The target is a periplasmic mercury ion-binding protein from Pseudomonadota bacteria. The site is an acidic patch spanning a helical surface and the loops beside it, with a phenylalanine among the carboxylates.

Target sequence: MKNLILIMSMFISFGVTAAEKTVTLDVPGMFCPTCPITVKKSLINVDGVKDVKVSLKDKTAIVTYEDEAADVEDLTFATENSGYPSTVRK

The binder is a 123-residue nanobody, numbered sequentially rather than by an antibody scheme.

Starting sequence: QVQLQESGGGLVQAGGSLRLTCALSERTDSLYAMGWFRQPPGKEREFVASLRVKNGKTHYTDSVKGRFTISRDNAENTLYLQMNSLKTEDTAVYYCAAAREGLGPRAEYYNYWGQGTQVTVSS

Every structure and binding outcome here is a computer prediction, not a measurement.

At the start, the nanobody's CDR2 meets the target's D71, E73 and D74, while CDR1 reaches E73. CDR3 lies across the target's F77, E80 and N81, and framework residue F47 also leans on F77. Each mutant is built on the running best and compared with it.

## Mutant 1: G104R

G104R is predicted to leave binding about the same. The CDR3 glycine only grazes the target's F77, and arginine merely brushes F77 and E80, forming no salt bridge. The binder's Y109 loses its hydrogen bond to E80. The starting design stays.

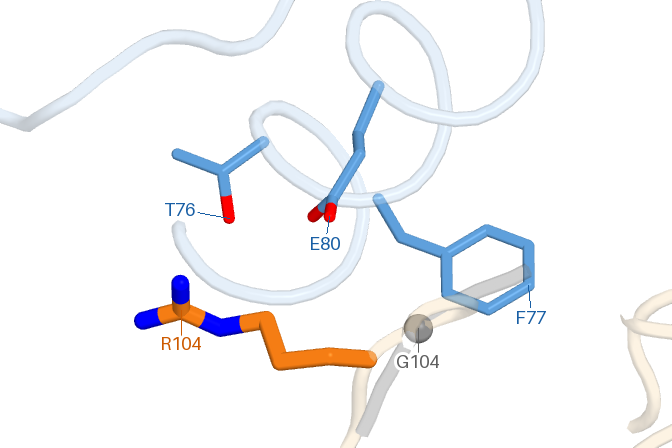
G104R near the target's T76, F77 and E80, with the old side chain gray, the new one orange and target residues blue. Dashes in these pictures mark polar contacts in a single prediction; the text goes by what most predictions agree on, which may be fewer bonds.

## Mutant 2: R52N/H59K

R52N/H59K is predicted to impair binding. In CDR2, R52 forms salt bridges with the target's D71, E73 and D74, while H59 hydrogen-bonds to D74 and rests against F77. The mutant cannot be placed reliably and is dropped. Losing a charge among so many acids is a plausible cause, but either substitution could be responsible.

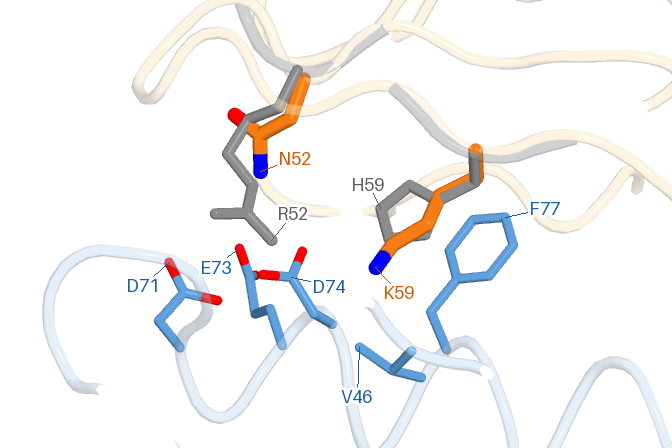
R52N/H59K laid onto the earlier design's pose, beside the target's D71, E73, D74 and F77.

## Mutant 3: Y109R

Predicted binding holds steady with Y109R. The CDR3 tyrosine lies against the target's E80 and hydrogen-bonds to it, whereas arginine forms a salt bridge. One polar interaction seems to stand in for another, and tyrosine is kept.

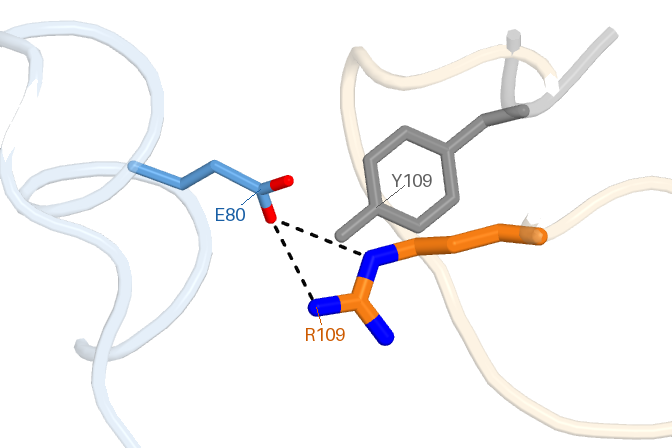
Y109R beside the target's E80.

## Mutant 4: G104F

G104F is predicted to impair binding. Glycine's glancing contact with the target's F77 gives way to a complex with no dependable arrangement. Since arginine was tolerated, size alone is a poor explanation, though a rigid ring may be harder to accommodate. Glycine stays.

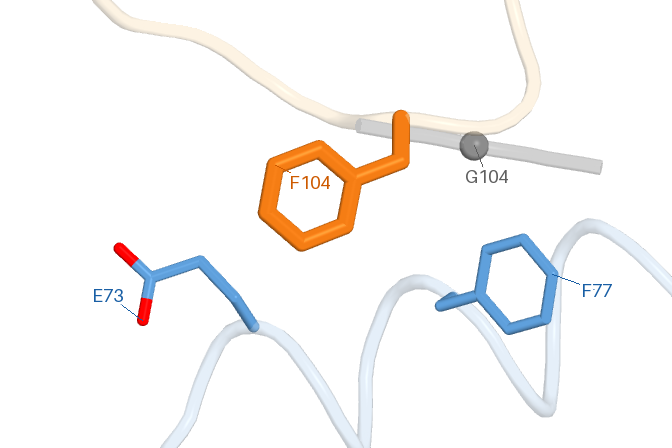
G104F near the target's E73 and F77.

## Mutant 5: K57Y/H59N

K57Y/H59N makes little difference to predicted binding. In CDR2, K57 gives up a salt bridge to the target's D74 and a hydrogen bond to the A69 backbone, and tyrosine instead lies against V46, D47 and D74. N59 keeps the F77 contact but not the hydrogen bond to D74.

Elsewhere, the binder's K54 pairs with D71 and its Y60 backbone hydrogen-bonds to N81. Gains and losses apparently cancel, and the starting design remains the running best.

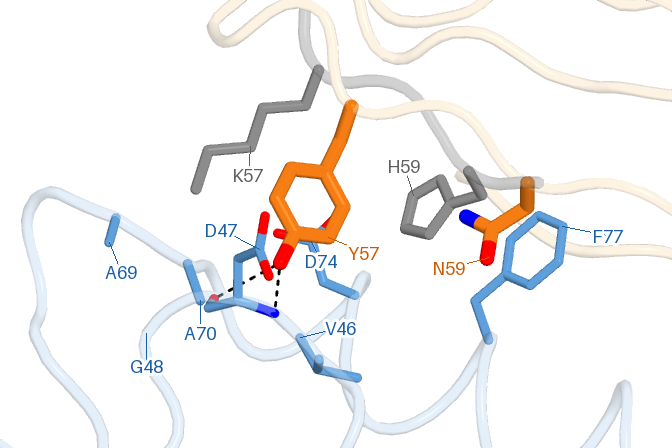
K57Y/H59N among the target's V46, D47, A69, D74 and F77.

## Mutant 6: N55R/K57M

N55R/K57M is predicted to improve binding. In CDR2, N55 hardly reaches the target's D71. Arginine forms a salt bridge with it, rests on E68 and hydrogen-bonds to the backbone of D67 and E68. Methionine trades lysine's polar bonds for packing against D47, A70 and D74, and the binder's Y60 backbone bonds to N81.

Both long side chains plausibly suit these loops, though their contributions cannot be separated. This becomes the running best.

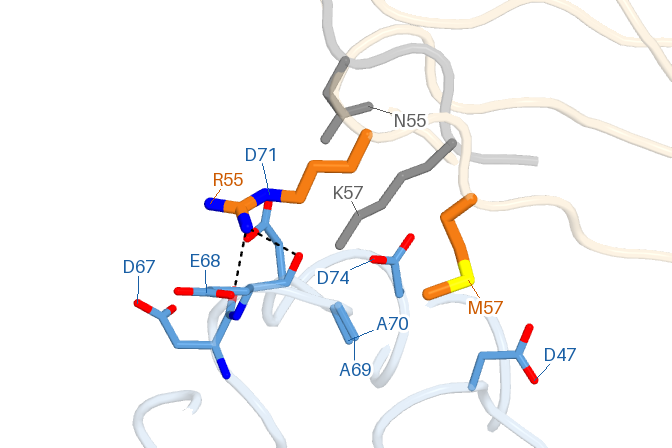
N55R/K57M against the target's D47, D67, E68, A70, D71 and D74.

## Mutant 7: L103A

Trimming CDR3 with L103A is predicted to improve binding. Leucine presses on the target's E73 and F77, while alanine touches only F77. The binder's R52 gains a salt bridge to E73, absent in the previous running best, but stops packing on D71, and R55 settles against A69 and A70. The smaller side chain may leave arginine better access to the acid. It is carried forward.

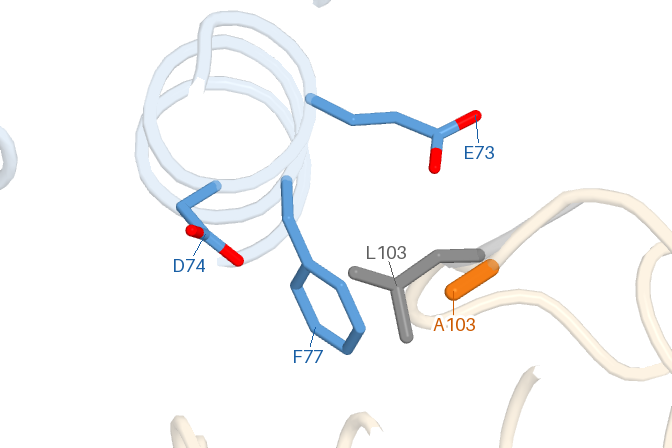
L103A beside the target's E73, D74 and F77.

## Mutant 8: R52L/A103L

R52L/A103L is predicted to impair binding severely, and is discarded. It removes the arginine that bridges the target's D71, E73 and D74 and restores the less favorable leucine by F77. No reliable complex emerges. A hydrophobic residue at 52 probably adds to the damage by leaving carboxylates unpaired.

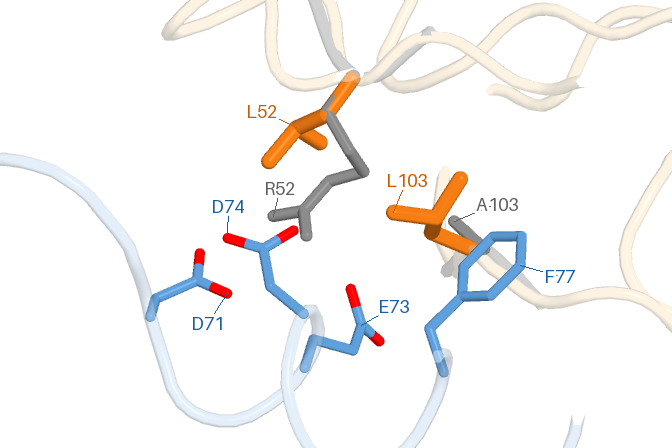
R52L/A103L laid onto the earlier design's pose, near the target's D71, E73, D74 and F77.

## Mutant 9: Y109F

Y109F is predicted to impair binding. Without the hydroxyl, the ring loses its hydrogen bond to the target's E80 and scarcely touches it. The binder's R55 also loses contact with A69. Together with the tolerated arginine, this suggests that position 109 needs a polar group more than a ring. Tyrosine stays.

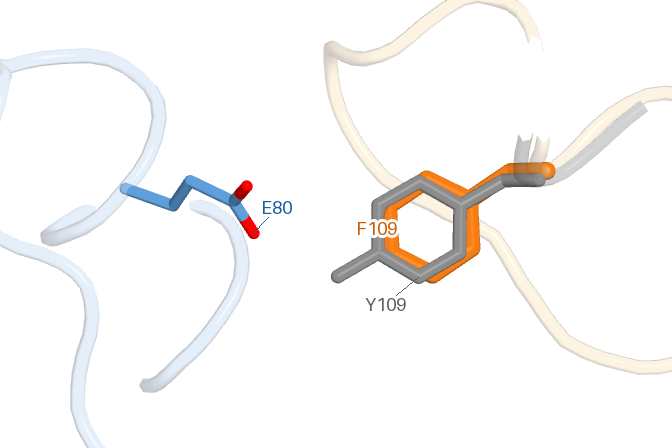
Y109F next to the target's E80.

## Mutant 10: H59L

With H59L, the prediction is sharply impaired binding. Histidine packs against the target's D74 and F77 and hydrogen-bonds to D74, while the leucine mutant finds no convincing placement. Asparagine lost that bond harmlessly alongside K57Y, so the trouble may be leucine's shape or its nonpolar surface beside an acid. Histidine is retained.

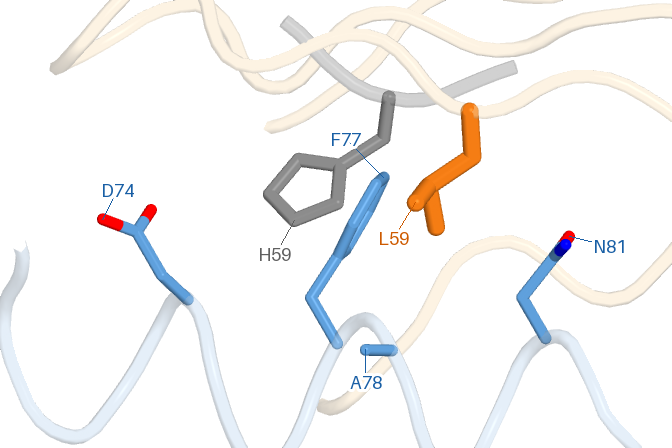
H59L among the target's D74, F77, A78 and N81.

## Mutant 11: Y32R/G102Y

Y32R/G102Y is predicted to impair binding greatly. CDR1's Y32 rests on and hydrogen-bonds to the target's E73, which CDR3's G102 only skims. The mutant has no trustworthy binding geometry and is set aside. Two large side chains may crowd this spot despite arginine's complementary charge, but neither is tested alone.

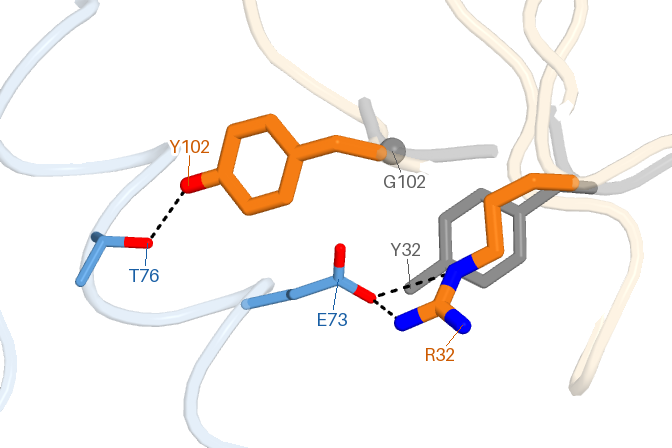
Y32R/G102Y near the target's E73 and T76.

## Mutant 12: R55L

R55L leaves predicted binding essentially unchanged. Leucine keeps contact with the target's A70 but loses the A69 contact, the D71 salt bridge and the bonds to the D67 and E68 backbone. Those interactions apparently matter less than they look, perhaps because water competes for them. Arginine remains in the running best.

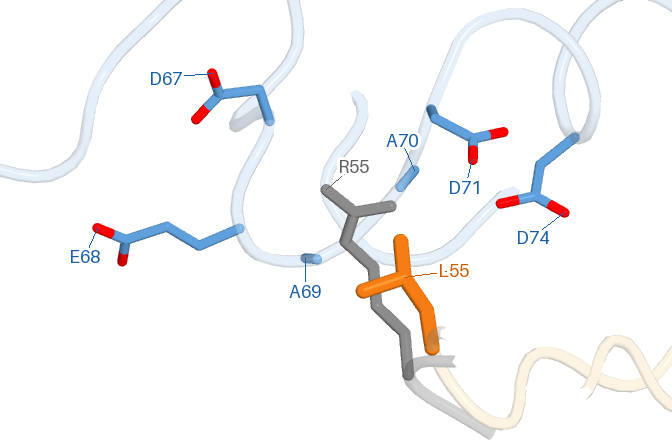
R55L beside the target's D67, E68, A69, A70 and D71.

## Mutant 13: S50G/G104L

S50G/G104L is predicted to impair binding heavily. CDR2's S50 packs against the target's F77, and G104 grazes it. The mutant cannot be positioned with confidence and is not kept. Removing support on one side of the ring and adding bulk on another could each contribute.

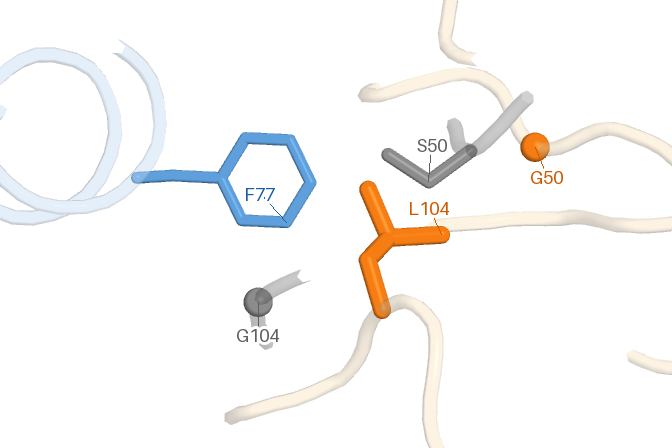
S50G/G104L around the target's F77.

## Mutant 14: S50A

S50A is predicted to improve binding substantially. Alanine contacts the target's F77 just as serine does, and the binder's R52 gains packing against D74. A methyl group probably suits the aromatic ring better than a hydroxyl, which is costly to bury, though the contacts alone hardly explain so large a gain. This is the new running best.

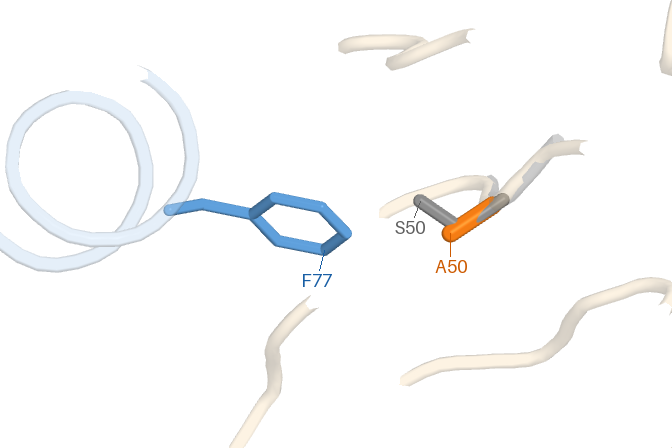
S50A against the target's F77.

## Mutant 15: G102P/P105A

For G102P/P105A, binding is predicted to be much impaired. In CDR3, P105 covers the target's F77, E80 and N81, but alanine offers only a backbone hydrogen bond to N81. P102 makes no lasting contact where glycine skimmed E73.

The nanobody shifts, pulling its F47 off F77 and N81. Its Y32 bonds to the backbone of E73 instead of the side chain, R52 meets F77, and K54 pairs with D71. Moving the proline likely reshapes the loop, and the mutant is dropped.

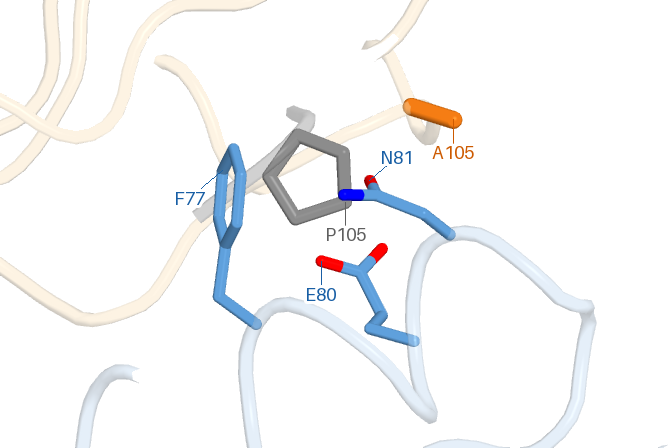
P105A beside the target's F77, E80 and N81.

## Mutant 16: R55N/A103M

R55N/A103M is predicted to impair binding. Asparagine exchanges arginine's contacts with the target's D67, A69, A70 and D71 for a hydrogen bond to D74. Methionine spreads over E73, D74 and F77, losing alanine's backbone bond to E73, while the binder's R52 loses its hold on D74. Bulk at 103 may again obstruct R52, although R55N could share the blame. Neither substitution is kept.

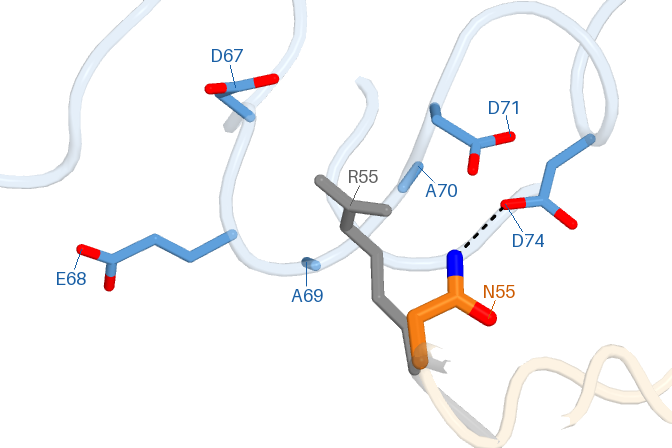
R55N near the target's D67, A69, A70, D71 and D74.

## Mutant 17: Y32T/Y109H

Y32T/Y109H is predicted to bind about as well as the running best, which stays. Threonine loses tyrosine's contacts with the target's E73, while histidine preserves the hydrogen bond to E80. The binder's R52 gains packing on E73 and F77, and R55 loses its D71 salt bridge. Y32's contacts appear dispensable, at least in this pairing.

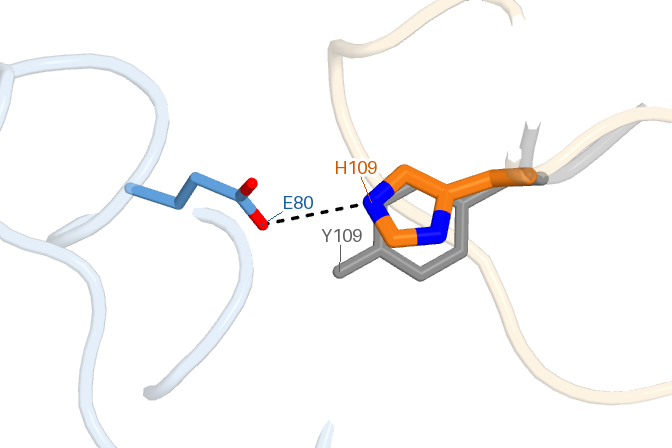
Y109H beside the target's E80.

## Mutant 18: Y32D

Y32D is predicted to improve binding, and is kept. Tyrosine's hydrogen bond and packing with the target's E73 are replaced by a negative charge close to that glutamate. Like charges should repel, so the contacts do not explain this gain.

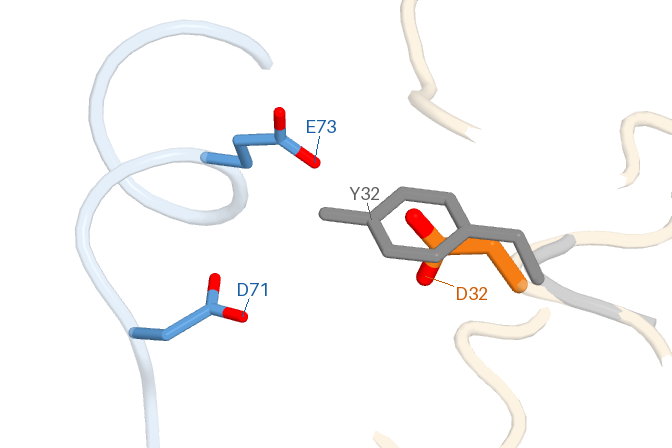
Y32D near the target's D71 and E73.

## What the predictions favor

The best design overall is Y32D/S50A/N55R/K57M/L103A. Its interface is modelled with confidence, and it is predicted to bind far better than the start.

Final sequence: QVQLQESGGGLVQAGGSLRLTCALSERTDSLDAMGWFRQPPGKEREFVAALRVKRGMTHYTDSVKGRFTISRDNAENTLYLQMNSLKTEDTAVYYCAAAREGAGPRAEYYNYWGQGTQVTVSS

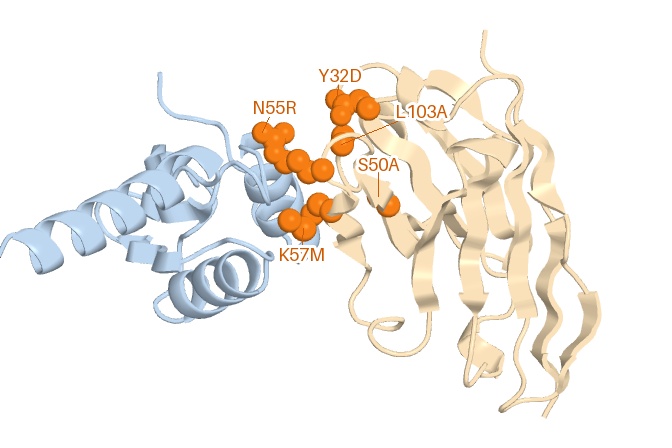
The whole final complex, with the target pale blue, the binder pale orange and side chains that differ from the start as orange spheres.

The predictions favor a close, nonpolar fit around the target's F77, with alanine at binder positions 50 and 103 alongside F47 and P105. Polar residues meet the surrounding acids: R52 at D71, E73 and D74, H59 at D74, and R106 plus a hydrogen-bond donor at 109 facing E80. R52 looks central, although it was only replaced in double mutants.

The target's loops seem more permissive. R55 with M57 is favored as a pair, but leucine serves about as well at 55. Aspartate is favored at 32 for reasons that remain unclear.

The modelled results argue against leucine at 59, phenylalanine at 104 or 109, bulk at 103, and moving the CDR3 proline. Even on this acidic surface, they give no reason to add positive charge wherever it fits.